User: The target is a glutathione S-transferase from Pseudomonadota: MASISQKKRLENGDDYLAVNPKGQVPALLLDDGTLLTEGVAIMQYLADSVPDRQLLAPVSSLARYHTLEWLNYIATELHKGFTPLFRPDTPETLKPAVRAGLEKKLQYVDESLSDDQWICGQRFTIADAYLFTVLRWAYGVKLNMDGLTHIESYMQRVAKRPTVAAALKAEGLN

The starting minibinder has 65 residues: MTKEEKEEEKKIMKGELKLLFLSGISEASDDLIVEPVPMEWFNAKGEKVKAKLFIPSKENGLLLF

Backbone model:
């Protein structure tokens, strides 16, 4: 099978690598030509741009670094952990181990959650936006979610937030 | 808060969720159509910021729930 990695395009047909040489999404291009890549960095930039929404604690607070701690765990251990399940060329013999590894990490997430809190505690943060998204993938690829009752409650709690409910409706995901 | 300001808040929150929801798709497919989504908001200094957020297009056949 020939390589398939080289057809990343904008909707108008232009080469996406001319925008972002890493060939990944998301990317944020400001009017002044600055390109910011990596979802975690983009989320922090956006959250800091609207601090009255309190989506990320102020610089140098310990709470900020606990949110960054969760963002890194979500990005590296969970999000990238799904990649072999999404690629069409992953051998089927590898997938059970990938699934088991993710399921073990989701047990840690479940133990970290309580029934009436967000992942970083009392305040919804950008870590919750990221975690919610990745957890939807867990259900979508049908990982064994049995007994993860804190995650089950959490998913409903996030989905009931008016802005999240509106976004899910707008995307047809409800 | 004005009606316009409320609509911009929805754009920021909607973009935030869209960004996170679709980012995994780019790593699962080597054939990817990317959509530039214009964004505008007012930052903490009251300045209007304009940007383009590049996310997977809905024209891709790879929807993951």

Where does it sit?

Model: Its helix lies against target helices bearing Met43, Thr133 and Ala167, while its two strands pair with target strands around Arg9 and Leu29. All structures and outcomes here are computed predictions, with no binding measured. Each design is built on and compared with the reference, the best sequence so far.

User: What does p.Asp30Asn/p.Val34Ile/p.Lys52Arg do to the binder?

Model: Predicted binding is reduced. Neutral Asn30 loses the salt bridge to target Arg87, while Ile34 and Arg52 preserve strand pairing. The lost charge may be responsible, but no mutation is isolated.

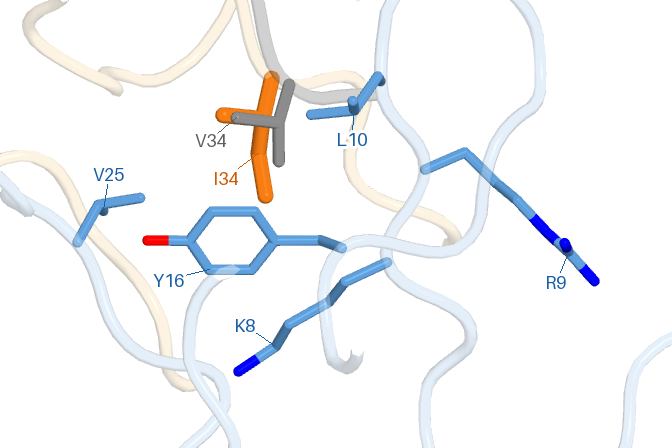
Binder p.Val34Ile is shown near target Leu10, Tyr16 and Val25, with the old side chain gray, the new one orange and target residues blue. In every panel, a dashed line is a polar contact in that particular model; the text counts only contacts that most of the models share.

User: And p.Leu53Asn?

Model: It is predicted to impair binding severely. Leu53, on the binder's second strand, rests against target Leu28. With polar asparagine there, the binder cannot be placed reliably, suggesting that this hydrophobic contact is an anchor.

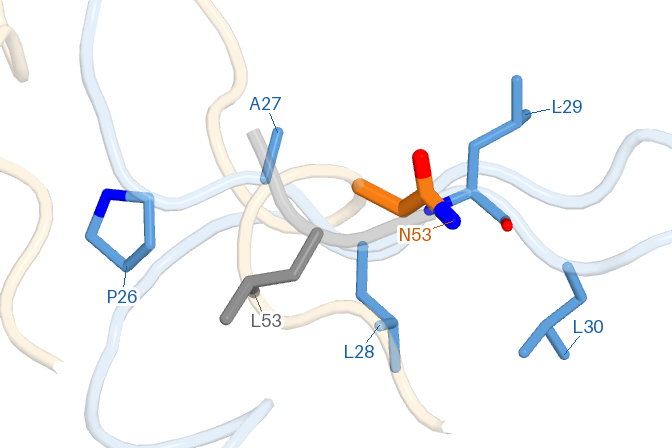
Binder p.Leu53Asn is overlaid on the reference pose, beside target Leu28 and Leu30.

User: What about p.Leu32Lys/p.Ala51Val/p.Leu64Tyr?

Model: Predicted binding is reduced. Lys32 loses leucine's backbone hydrogen bonds to target Lys7 and Arg9 and its packing against Val25, and the binder shifts. Val51 keeps the same partners and Tyr64 reaches target Glu171, so disrupted strand pairing is a plausible cause.

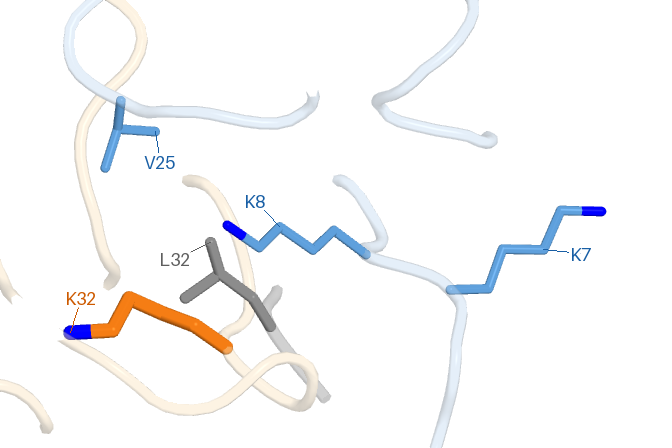
Binder p.Leu32Lys is shown with target Lys7, Lys8 and Val25.

User: How does p.Phe42Arg fare?

Model: Predicted binding is essentially unchanged. Either side chain only grazes target Ser49 and Val50, so little seems to be at stake.

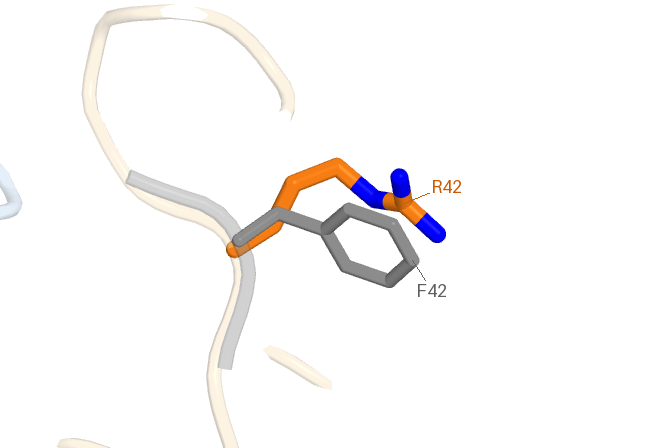
Binder p.Phe42Arg has no target residue near enough to draw.

User: And p.Phe65Thr?

Model: It makes little difference to predicted binding. The binder's terminal ring lies against target Arg136, Trp137 and Gly140. Threonine gives up that packing, which appears dispensable.

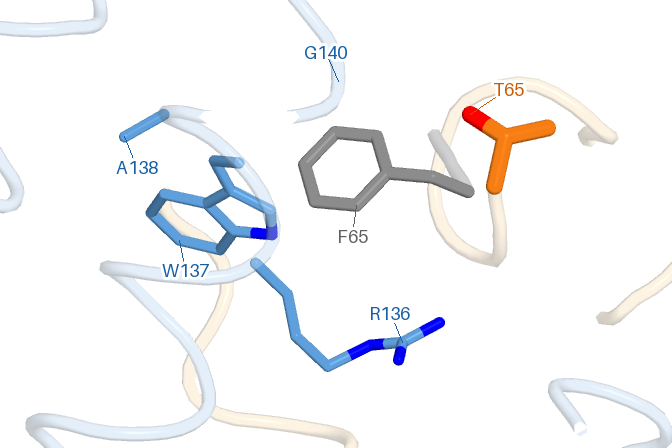
Binder p.Phe65Thr appears with target Arg136, Trp137 and Gly140.

User: What happens with p.Trp41Lys?

Model: This mutation is predicted to impair binding. On the binder's first strand, lysine still touches target Tyr45 and Ser49, but loses the Leu46 packing and Ser49 hydrogen bond. A slender, charged chain probably covers this patch less well than a ring.

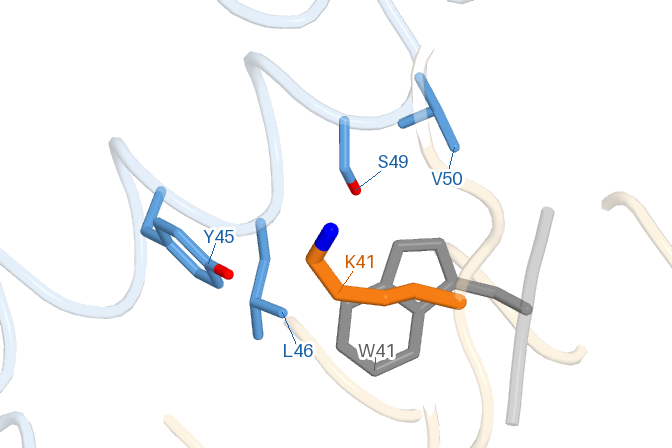
Binder p.Trp41Lys is drawn beside target Tyr45, Leu46 and Ser49.

User: What about p.Leu19Ile/p.Leu20Met/p.Trp41Tyr?

Model: Predicted binding stays about level. In the binder helix, Ile19 keeps target Pro26 but loses Ile42, while Met20 fills leucine's pocket and adds a backbone hydrogen bond with target Thr133. Tyr41 still covers target Tyr45 and Leu46. Similar chemistry seems to preserve the fit.

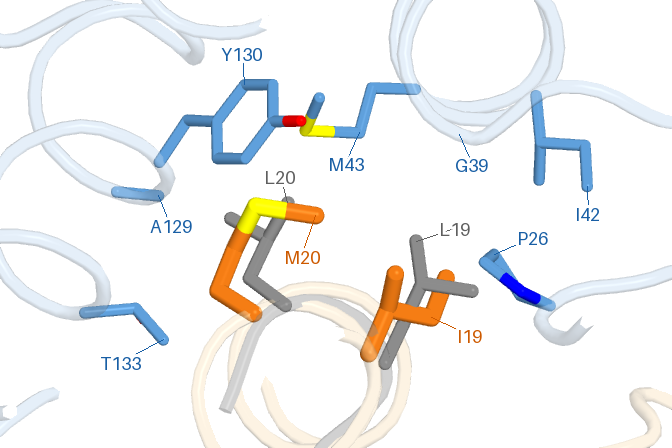
Binder p.Leu19Ile/p.Leu20Met is shown among target Pro26, Ile42, Met43, Tyr130 and Thr133.

User: And p.Glu8Asn/p.Leu19Met/p.Gly24His?

Model: Predicted binding is greatly improved, and this design becomes the reference. All three mutations lie in the helix. His24 places a ring against target Phe86 and Trp137, which glycine scarcely reaches. Met19 trades target Ile42 for Met43, and Asn8 only brushes target Val50. Fuller helix packing may explain the gain, though the contributions cannot be separated.

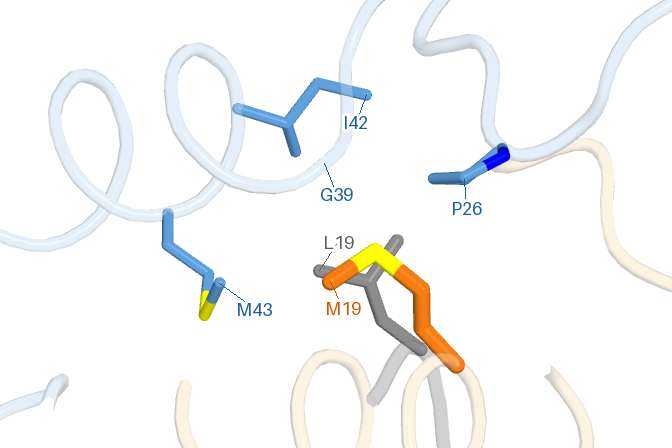
Binder p.Leu19Met appears with target Pro26, Ile42 and Met43.

User: What does p.Leu20Asp/p.Ala51Leu/p.Lys52Ala do?

Model: It sharply reduces predicted binding. Asp20 still meets target Thr133 but loses Met43, Ala129 and Tyr130, while binder positions 51 and 52 keep their contacts. Placing a charge in a largely nonpolar pocket is the likeliest cost.

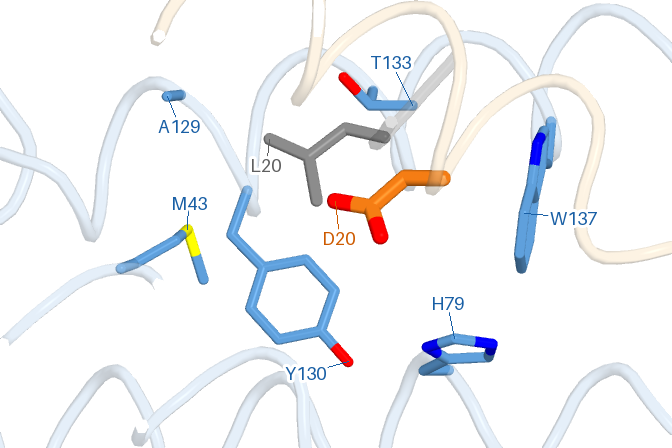
Binder p.Leu20Asp is drawn among target Met43, Ala129, Tyr130 and Thr133.

User: How about p.Leu22Arg?

Model: This is predicted to improve binding, so it is carried into the reference. Leucine at this helix position has no stable target contact. The longer, positive arginine forms a salt bridge with target Glu171, which probably accounts for the gain.

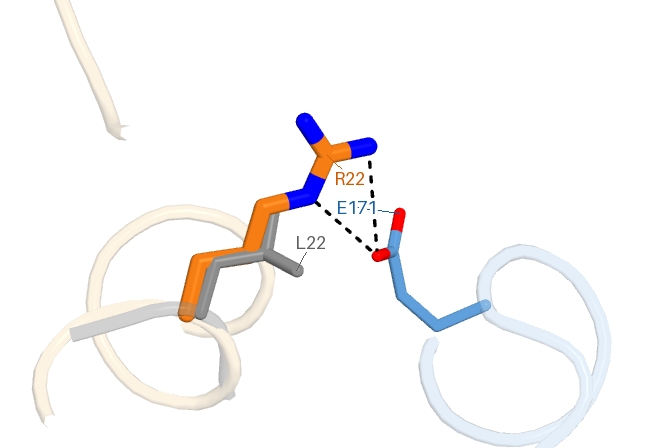
Binder p.Leu22Arg is shown with target Glu171.

User: And p.Glu16Ala/p.Ile55Trp/p.Leu64Met?

Model: Predicted binding is greatly reduced. Ala16 loses most of glutamate's packing against target Met43 and Leu46. Trp55 reaches target Glu171, and Met64 stays on target Leu173. Either lost helix packing or added bulk on the strand could be responsible.

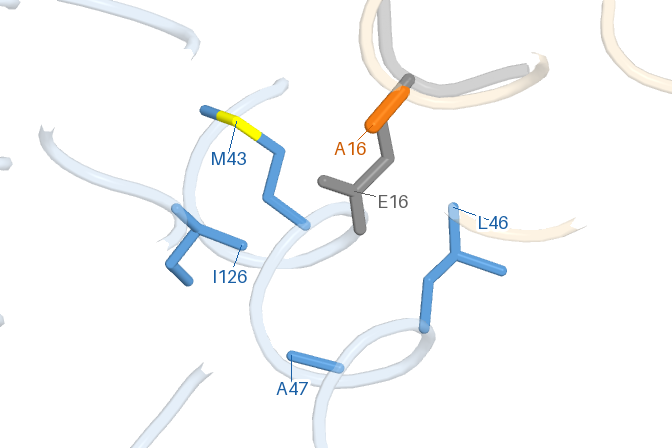
Binder p.Glu16Ala appears beside target Met43 and Leu46.

User: What about p.Met13Leu/p.Ile33Glu/p.Asn43Arg?

Model: Together they are predicted to impair binding. Leu13 keeps target Phe124 and Thr163 but loses Leu55, and Glu33 brings a negative charge close to target Glu11. These costs may outweigh Arg43's new hydrogen bond to target Tyr45.

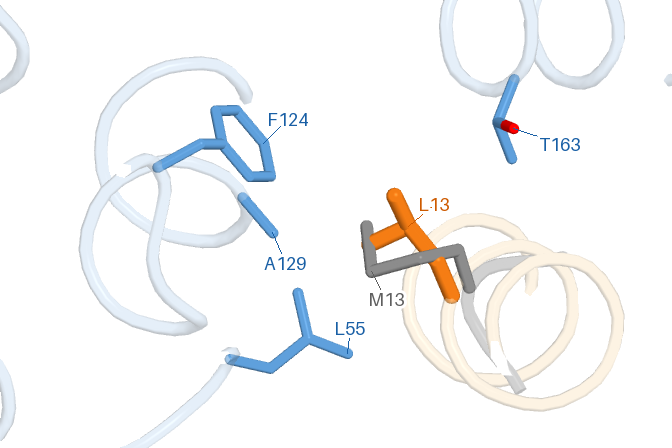
Binder p.Met13Leu is shown with target Leu55, Phe124 and Thr163.

User: And p.Lys50Arg?

Model: Predicted binding holds steady. Both residues bond to target Asp31 from backbone to backbone, which presumably makes the swap easy to absorb.

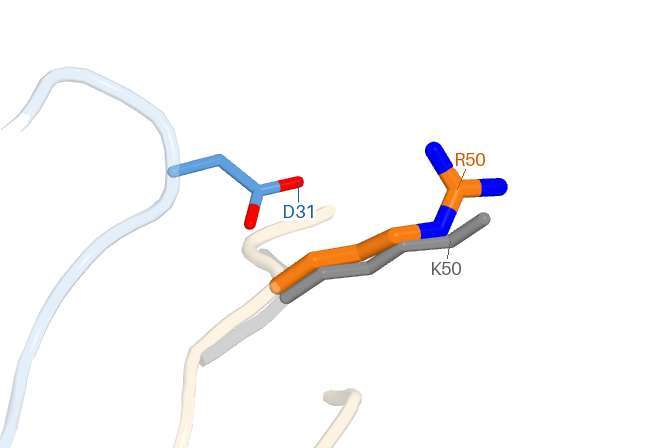
Binder p.Lys50Arg is drawn beside target Asp31.

User: What does p.Trp41Tyr do alone?

Model: It leaves predicted binding about the same. Tyrosine retains the packing against target Tyr45 and Leu46, and hydrogen-bonds to Tyr45 instead of Ser49. Given the lysine result, an aromatic ring seems to be what matters.

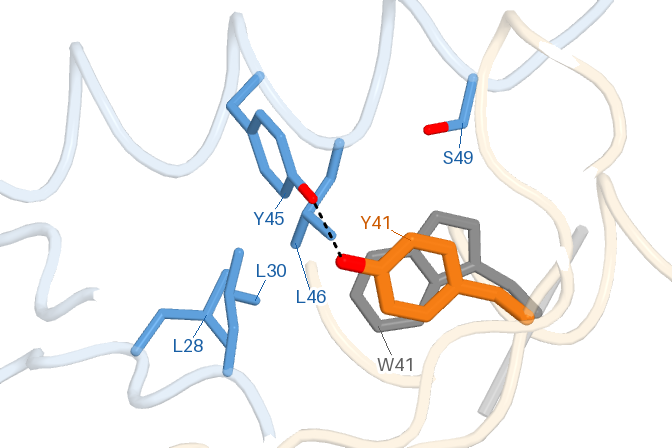
Binder p.Trp41Tyr appears with target Tyr45, Leu46 and Ser49.

User: How does p.Glu5Tyr/p.Leu32Val/p.Lys50His fare?

Model: Predicted binding is reduced. Tyr5 removes a like-charge pairing with target Asp52, and His50 keeps the backbone bond. The shorter Val32, however, loses the hydrogen bond to target Lys7 and packing against Lys8 and Val25, a plausible source of the decline.

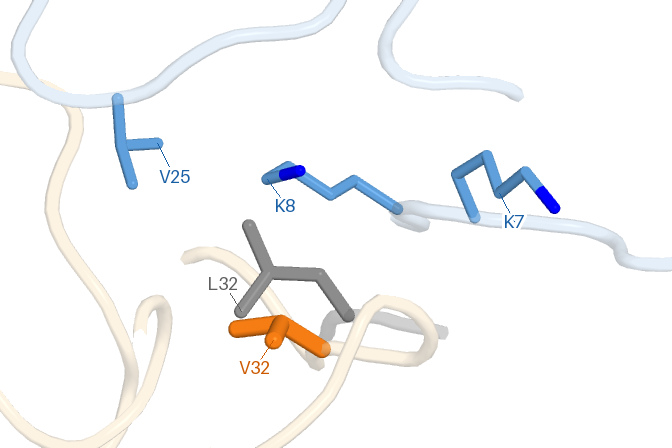
Binder p.Leu32Val is shown near target Lys7, Lys8 and Val25.

User: And p.Leu32Phe?

Model: Predicted binding is effectively unchanged. Phenylalanine preserves the backbone bonds to target Lys7 and Arg9 and the packing against Lys8 and Val25. Alongside the lysine and valine designs, this suggests a preference for a hydrophobic side chain of at least leucine's size.

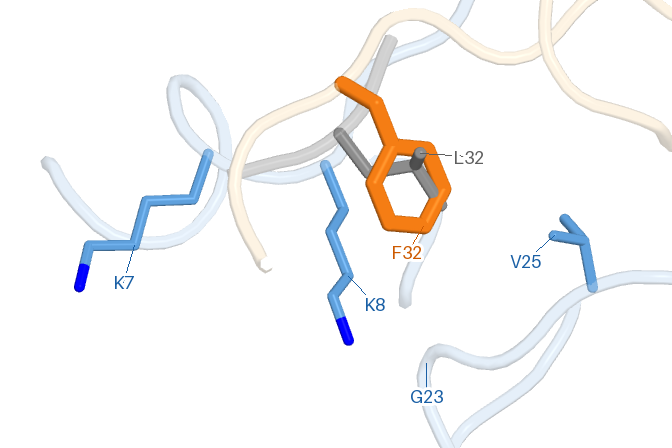
Binder p.Leu32Phe is drawn with target Lys7, Lys8 and Val25.

User: Which design is best overall?

Model: The one carrying p.Glu8Asn/p.Leu19Met/p.Leu22Arg/p.Gly24His, whose predicted binding is greatly improved over the start and whose interface is modelled confidently.

Its sequence is: MTKEEKENEKKIMKGELKMLFRSHISEASDDLIVEPVPMEWFNAKGEKVKAKLFIPSKENGLLLF

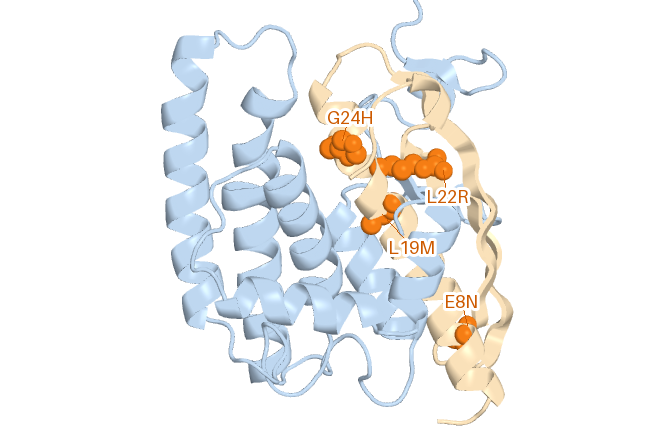
The whole complex shows the target in pale blue and the binder in pale orange, with side chains that differ from the start as orange spheres.

User: What does this target want from a binder?

Model: The predictions favor a closely packed helix, with leucine or methionine at 20 in the pocket by target Met43 and Tyr130, and Arg22 facing target Glu171. They also favor binder Met13, Glu16, Met19 and His24, though that evidence, as for position 20, comes from combined mutations.

On the binder's strands, they favor intact backbone pairing supported by nonpolar side chains: Leu53 against target Leu28, leucine or phenylalanine at 32 against target Val25, and tryptophan or tyrosine at 41 over target Tyr45 and Leu46. Binder positions 42, 50 and 65 appear more forgiving.

They argue against a polar replacement at 53 or a charge at 41 and, less directly, against a charge at 20 or 32, shorter side chains at 16 or 32, and another acid beside target Glu11.